Swapping residues in a nanobody against a NIPSNAP protein

The target was a bacterial NIPSNAP domain-containing protein.

Target sequence: MGKLMSGPIVEIRDYTIEAEWLEAYRQWAEEIAAPWLKANLDVIDFWMDCGIDADVGGSAPNVSPNGQPNVCWIIRWASKEDRDKGFAAFGSSPEWQAIWAQHPNANAYLHMNARFMEAVG

Starting nanobody, numbered sequentially rather than by an antibody scheme: QWQLVESGGGLVQAGGSLRLSCTASGFDFSKYDMGWYRQTAGNEREWVAFISTDGETLYADSVKGRFTISRDNAKNTVYLQMNSLKPEDTAVYYCATGGGSFLFGLRGPVYWGQGTPVTVSS

Computed backbone of the complex, before any changes:
Amino acid sequence: MGKLMSGPIVEIRDYTIEAEWLEAYRQWAEEIAAPWLKANLDVIDFWMDCGIDADVGGSAPNVSPNGQPNVCWIIRWASKEDRDKGFAAFGSSPEWQAIWAQHPNANAYLHMNARFMEAVG
Amino acid sequence: QWQLVESGGGLVQAGGSLRLSCTASGFDFSKYDMGWYRQTAGNEREWVAFISTDGETLYADSVKGRFTISRDNAKNTVYLQMNSLKPEDTAVYYCATGGGSFLFGLRGPVYWGQGTPVTVSS
Repeated sequence: MGKLMSGPIVEIRDYTIEAEWLEAYRQWAEEIAAPWLKANLDVIDFWMDCGIDADVGGSAPNVSPNGQPNVCWIIRWASKEDRDKGFAAFGSSPEWQAIWAQHPNANAYLHMNARFMEAVG
Repeated sequence: QWQLVESGGGLVQAGGSLRLSCTASGFDFSKYDMGWYRQTAGNEREWVAFISTDGETLYADSVKGRFTISRDNAKNTVYLQMNSLKPEDTAVYYCATGGGSFLFGLRGPVYWGQGTPVTVSS
């Protein structure tokens, strides 16, 4: 990182949830987790795989044996610093801890990726 | 078993300083991020400071410039140096860890100490 990284960014979170646990995860996300996240963070939206096959291309595609991510959600942040403060702060929230306690299987995340991007233009 | 034990709390006049310590046992301390939290009577715990395994630090706005978090991996200890203390800093202070890099995951801290009380008199 060269200059100040104080401008607005998005955080794109991609997960590959183990197939056996995906439906239980969907129910947890739809009923409690995503609504809470949308109410407490500046979430653009929260999406899950809809059964349409991914279209993979490029000159040297890297295709995981676990397939493509089946969960995606995107958060706006005023800066990377605000993102880190936000994550540090909400992790101690009793409401979030109660929601997390209902998670169907914390070990079902085969892969997790978080990308930080700024708008072009 | 994972244990975190806070010490160094006490009574101090406004404008004064205290240094809190949190000693860890039962796990490889050098592999885990550490945080300090505080709780006032009748309120939820609030995050105060964070230090990564690599020594990167982050502070809540209410304490930035006054508090300093540090760690000594050889002593399995995380510290909170509290300067320019205000009556609003009166709270029970807790150290905590999430069992890894908890800023990436959504789980939050899982392991907590017993707390050390700090009273700042006016």

All the structures and binding effects here were predicted by computer, and none was measured.

1. The first variant swapped the nanobody's Phe104 to Leu, in CDR3, and predicted binding was essentially unchanged. Both residues made a backbone hydrogen bond to target Arg13 and rested against Met112, but only Phe also packed against Asn113 and Ala114. The ring's extra reach apparently added little. The starting design remained the parent sequence, the best so far and the base for the next swap.

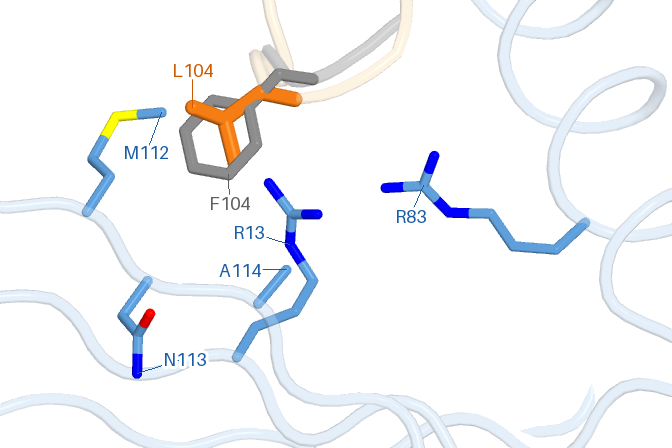
Phe104 to Leu, with the old side chain in gray, the new one in orange, and target Arg13, Arg83, Met112, Asn113 and Ala114 in blue. These views use one predicted model apiece and draw its polar contacts as dashes; only those that persist from model to model count as bonds in the text.

2. Combining Phe104 to Leu with Gly108 to Pro, also in CDR3, gave a better predicted binder. Gly108 had only grazed target Gly91, whereas Pro108 lay against Trp96, Gln97 and Trp100 on a target helix. Since Leu104 alone had been neutral, the gain probably came from proline, whose ring can stack against tryptophan and stiffen a loop. Both swaps entered the parent sequence.

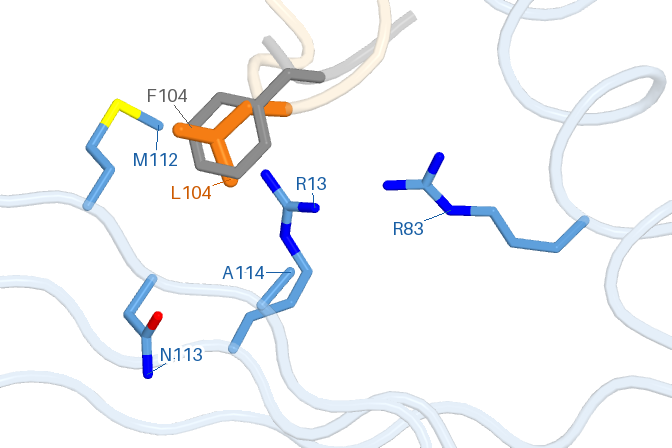
Phe104 to Leu, shown with target Arg13, Arg83, Met112, Asn113 and Ala114.

3. Next came Leu104 to Asn with Pro109 to His, both in CDR3, and this was a much poorer predicted binder. In the parent sequence, Leu104 met target Met112 and Pro109 met target Gly91. The variant could not be placed reliably on the target, so its contacts were unknown. Replacing nonpolar side chains with polar ones may have hurt, but neither swap could be singled out. Both were dropped.

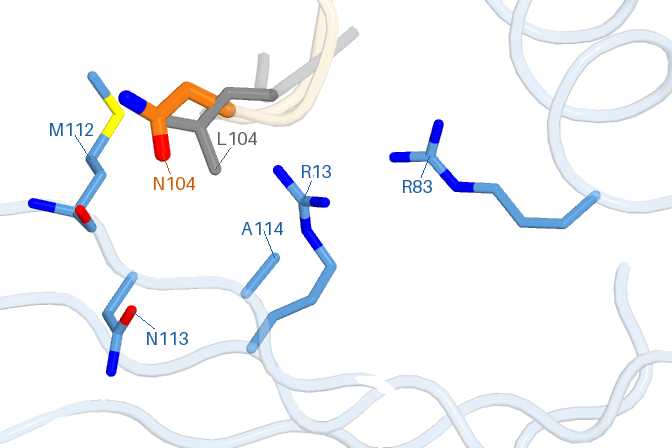
Leu104 to Asn, near target Arg13, Arg83, Met112, Asn113 and Ala114.

4. Swapping Gly105 to Asn in CDR3 made the nanobody a better predicted binder. Glycine had only brushed target Arg13, Phe87 and Met112. Asparagine settled against Met112, and the binder's Phe102 gained a contact with target Gly91. The added side chain plausibly filled space that glycine had left open, and it may also have steadied the loop. Asn105 was carried forward.

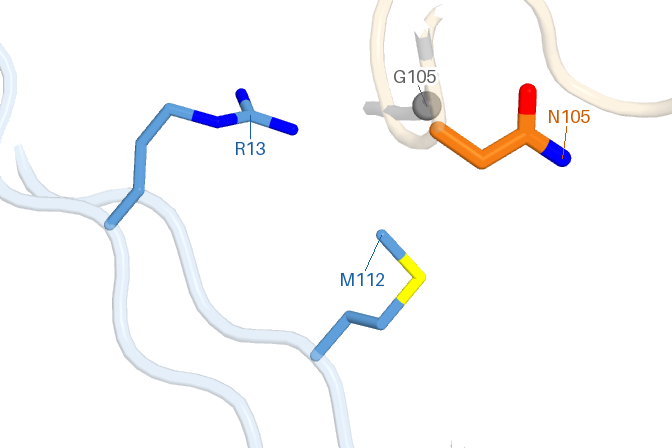
Gly105 to Asn, beside target Arg13 and Met112.

5. With Leu58 to Glu in CDR2 and Pro109 to Ala in CDR3, the variant was a far poorer predicted binder. Leu58 had rested on target Asp84 and Lys85, and Pro109 on target Gly91, but no dependable arrangement emerged for the new complex. A negative charge beside Asp84 could have been unfavorable, although this pair alone could not separate the two effects. The parent sequence stood.

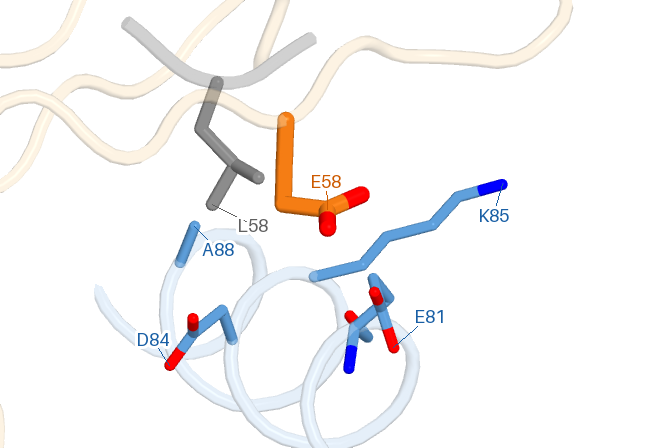
Leu58 to Glu, with target Glu81, Asp84, Lys85 and Ala88.

6. Pro109 to Ala on its own produced a poorer predicted binder and was set aside. Proline's packing against target Gly91 gave way to a hydrogen bond between the two backbones, and the binder's Trp112 picked up target Ser92. These gains apparently did not make up for proline's fit or rigidity. The setback was smaller than in the previous variant, suggesting that Glu58 had done harm of its own.

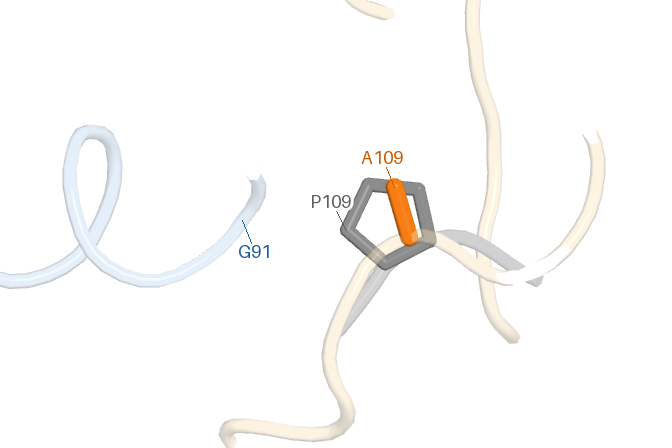
Pro109 to Ala, next to target Gly91.

7. The neighboring CDR3 swaps Leu104 to Ile and Asn105 to Tyr yielded a poorer predicted binder. Ile104 kept the backbone hydrogen bond to target Arg13 but lost Met112, which Tyr105 still touched. The binder's Leu106 gained a backbone hydrogen bond to target Trp100, while its Leu103 came away from target Phe87 and Ala88. Isoleucine's branching near the backbone or tyrosine's bulk may have shifted the loop. Neither swap was kept.

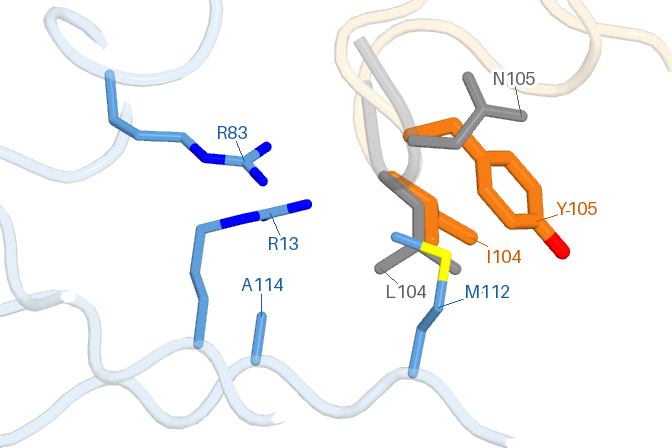
Leu104 to Ile and Asn105 to Tyr, with target Arg13, Arg83, Met112 and Ala114.

8. In CDR2, Leu58 to Ile gave a better predicted binder and joined the parent sequence. Isoleucine lay against target Asp84 and Lys85 just as leucine had, and the binder's Phe102 lost its contact with target Gly91. The contacts therefore did not explain the gain. Isoleucine's shape may simply have suited the carbon portions of those charged residues more closely.

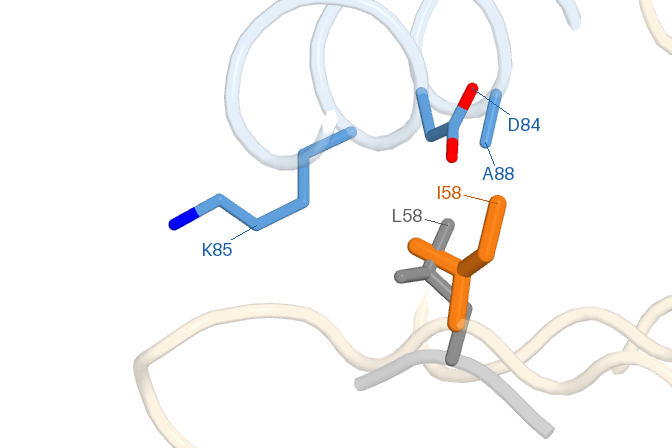
Leu58 to Ile, alongside target Asp84, Lys85 and Ala88.

9. The variant carrying Leu103 to Trp in CDR3 was a poorer predicted binder. Tryptophan preserved the backbone hydrogen bonds to target Arg13 and Arg83 and the contacts with Asp84 and Phe87, while trading packing against Arg83 for Ala88. Elsewhere, binder Phe102 reached target Phe87, binder Leu104 reached target Asn113, and binder Asn105 formed a backbone hydrogen bond to target Trp100. These added contacts left the decline unexplained, though the large ring may have strained the loop. Leu103 stayed.

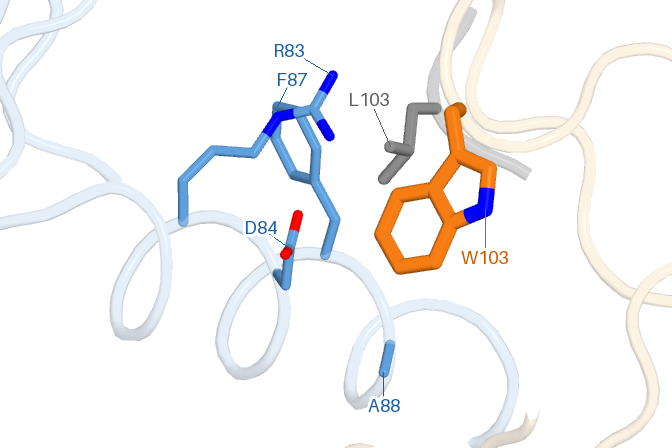
Leu103 to Trp, among target Arg83, Asp84, Phe87 and Ala88.

10. Pairing Tyr32 to His in CDR1 with Gly99 to Pro in CDR3 resulted in a better predicted binder. Neither position touched the target consistently, before or after. However, the binder's Phe102 gained target Phe90 and Gly91, while its Leu106 stopped packing against target Phe90 and Trp96. This suggested an indirect effect on the shape of CDR3, to which either swap could have contributed. Both went into the parent sequence.

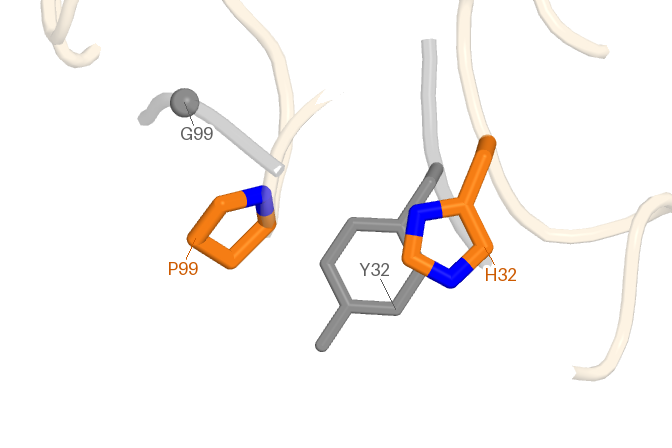
Tyr32 to His and Gly99 to Pro, with no target residue near enough to be drawn.

11. Phe102 to Leu and Leu103 to Thr, made together in CDR3, left a much poorer predicted binder. Phe102 had covered target Ala88, Phe90 and Gly91, whereas Leu102 merely skimmed Phe87. Thr103 held the backbone hydrogen bond to target Arg83 but gave up Asp84, Phe87 and Ala88. Contacts shifted farther along the loop too, including the loss of target Met112 by binder Asn105. The smaller side chains probably covered this helix too thinly, though their separate shares were unknown. The pair was discarded.

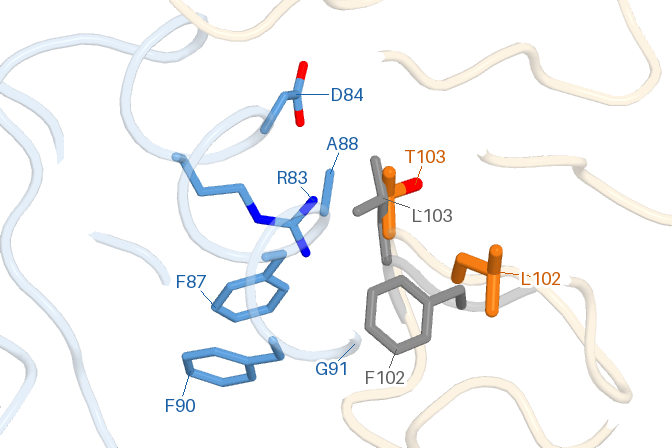
Phe102 to Leu and Leu103 to Thr, with target Arg83, Asp84, Phe87, Ala88, Phe90 and Gly91.

12. Changing Pro108 to Glu in CDR3 made a far poorer predicted binder, so proline was retained. It had nestled against target Trp96, Gln97 and Trp100, and with glutamate there was no trustworthy model of the complex. A flexible, charged side chain was probably a poor substitute for a rigid, nonpolar ring beside the tryptophans. That reading also fitted proline's apparent advantage over glycine.

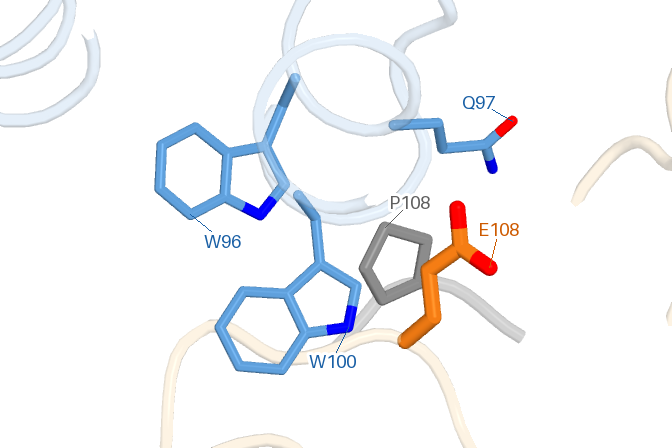
Pro108 to Glu, beside target Trp96, Gln97 and Trp100.

13. After the CDR3 swap of Arg107 to Gln, the nanobody was a poorer predicted binder. Arginine had spanned target Trp100 and Ala106, while glutamine reached only Trp100. The binder's Phe102 also lost target Phe90 and Gly91. Arginine's length may have mattered, as may the attraction between a positive charge and an aromatic ring. The parent sequence kept Arg107.

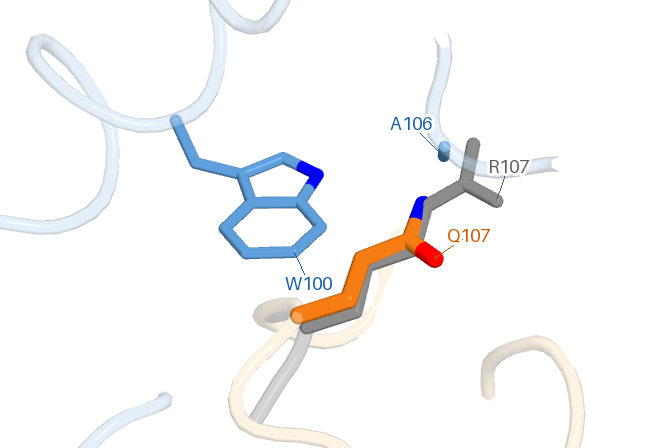
Arg107 to Gln, shown with target Trp100 and Ala106.

14. A variant joining Tyr59 to Gly in CDR2 with Phe102 to His in CDR3 was a much poorer predicted binder and was not adopted. Position 59 scarcely met target Lys85 in either form. His102 made no lasting contact where Phe102 had lain across target Ala88, Phe90 and Gly91. Among other shifts, binder Trp47 lost its backbone hydrogen bond to target Ser92, and binder Lys64 came near the like charge of target Lys85. The more polar ring may have suited its site poorly, or glycine may have loosened CDR2, or both.

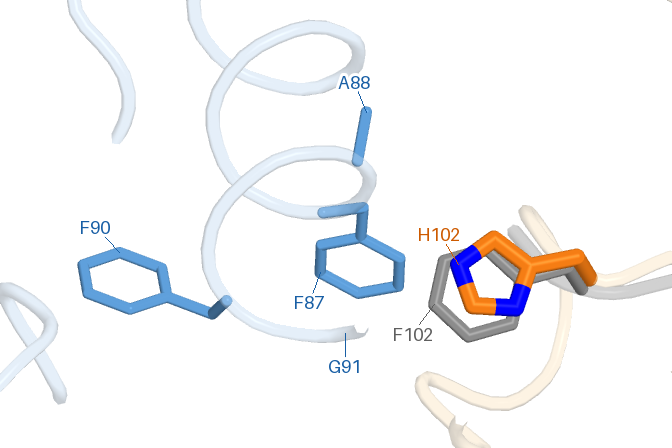
Phe102 to His, near target Phe87, Ala88, Phe90 and Gly91.

15. Leu106 to Val, in CDR3, gave a far poorer predicted binder. Leucine had reached Arg13 and Trp73 on the target's strands as well as the helical Phe87. Valine kept the backbone hydrogen bond to target Trp96 but packed only against Phe87 and Phe90. Binder Phe50 gained target Ala88, while binder Phe102 and Arg107 lost target Phe90 and Ala106, respectively. Valine's shorter reach or its branching next to the backbone probably spoiled the fit, and the swap was rejected.

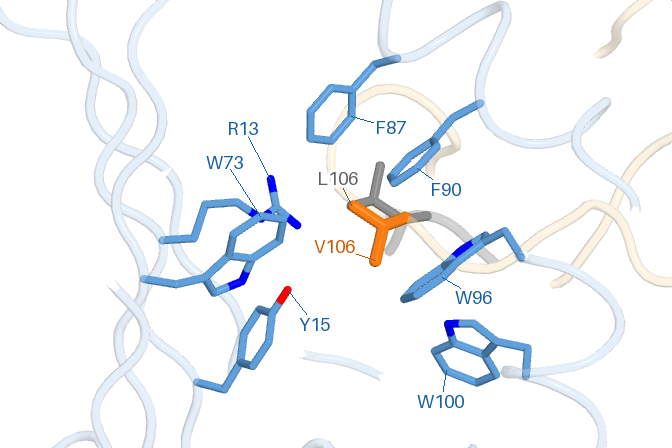
Leu106 to Val, among target Arg13, Tyr15, Trp73, Phe87, Phe90, Trp96 and Trp100.

16. At the same position, Leu106 to Ile also produced a much poorer predicted binder. Isoleucine touched target Trp73, Phe87, Phe90 and Trp96 and kept the backbone hydrogen bond, but it missed Arg13. Meanwhile, the binder's Phe102 lost target Ala88, Phe90 and Gly91. Because isoleucine and leucine are equal in size, shape seemed decisive: like valine, isoleucine branches beside the backbone and may have displaced the loop. Leu106 remained.

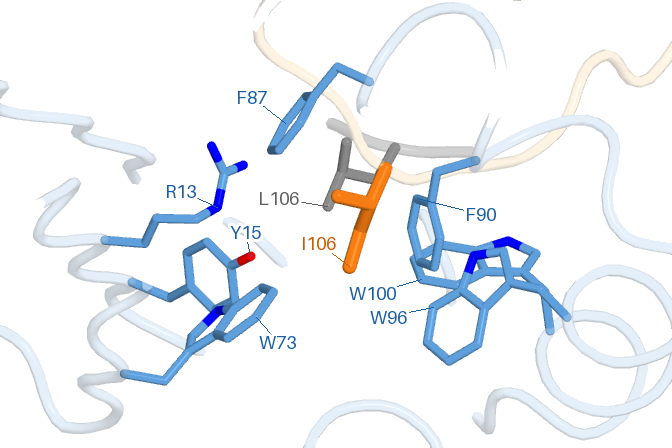
Leu106 to Ile, with target Arg13, Tyr15, Trp73, Phe87, Phe90, Trp96 and Trp100.

17. With Leu103 to Gln in CDR3, the variant was a far poorer predicted binder. Glutamine hydrogen-bonded to target Arg83 and made a backbone hydrogen bond to Arg13, but leucine's packing against Asp84, Phe87 and Ala88 disappeared. Binder Leu104 and Asn105 added backbone hydrogen bonds to target Tyr15 and Trp100, respectively, while binder Leu106 lost target Arg13. The new polar contacts apparently could not replace a snug nonpolar fit, and the parent sequence was left as it was.

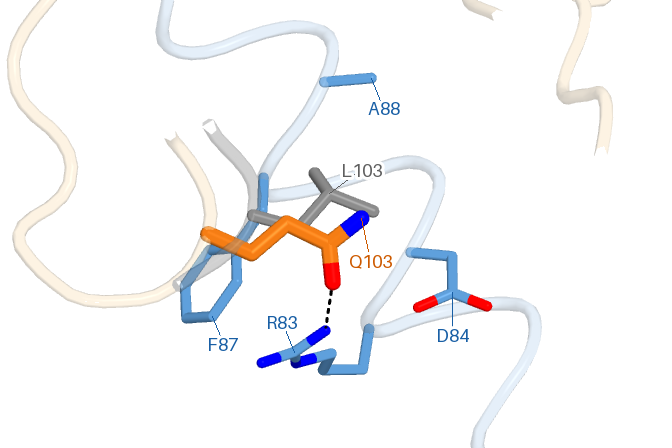
Leu103 to Gln, alongside target Arg83, Asp84, Phe87 and Ala88.

The best design overall carried Tyr32 to His, Leu58 to Ile, Gly99 to Pro, Phe104 to Leu, Gly105 to Asn and Gly108 to Pro. It was a far better predicted binder than the starting nanobody, and its interface was modelled with confidence.

Final sequence: QWQLVESGGGLVQAGGSLRLSCTASGFDFSKHDMGWYRQTAGNEREWVAFISTDGETIYADSVKGRFTISRDNAKNTVYLQMNSLKPEDTAVYYCATGPGSFLLNLRPPVYWGQGTPVTVSS

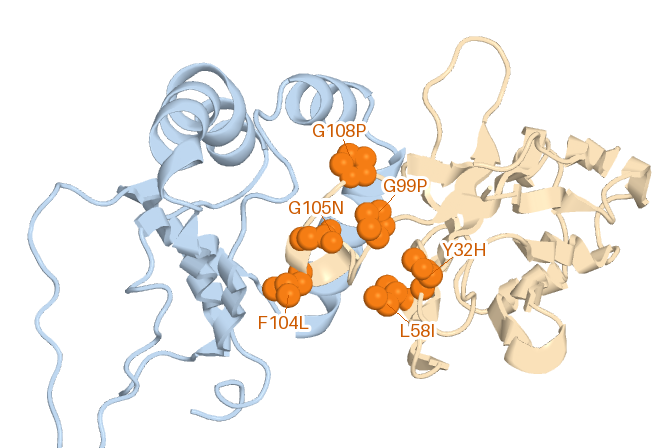
The whole final complex, with the target in pale blue, the binder in pale orange and the side chains that differ from the start as orange spheres.

So what did this target want from a binder? The predictions favored a largely nonpolar, closely fitted CDR3 from positions 102 to 109. That meant an aromatic Phe102 over target Ala88, Phe90 and Gly91, a medium-sized Leu103 against target Asp84, Phe87 and Ala88, and leucine's particular shape at 106, reaching target Arg13, Trp73 and Phe87. Beside target Met112, binder position 104 accepted Phe or Leu, and Asn was preferred to Gly at 105. The long Arg107 and rigid Pro108 met target Trp100, and Pro109 rested on target Gly91. Backbone hydrogen bonds tied the loop to target Arg13, Arg83 and Trp96.

Outside CDR3, the predictions favored a nonpolar Ile58 against target Asp84 and Lys85, and His32 was favored together with Pro99, although neither steadily touched the target. The binder's framework residues Tyr37, Glu44, Arg45 and Trp47 lined the target between Lys85 and Pro94, while its Asp61 and Lys64 formed salt bridges with target Lys85 and Glu81. Those framework positions were never varied, so their preferences remained untested.

The predictions argued against branching next to the backbone at binder position 106, a bulky or polar residue at 103, shortening Arg107 to Gln, and giving up the prolines at 108 and 109. With less certainty, because the swaps came in pairs, they also disfavored an acid at 58 and the replacement of Phe102. Overall, they favored side chains of matching shape over simply adding contacts or hydrogen bonds.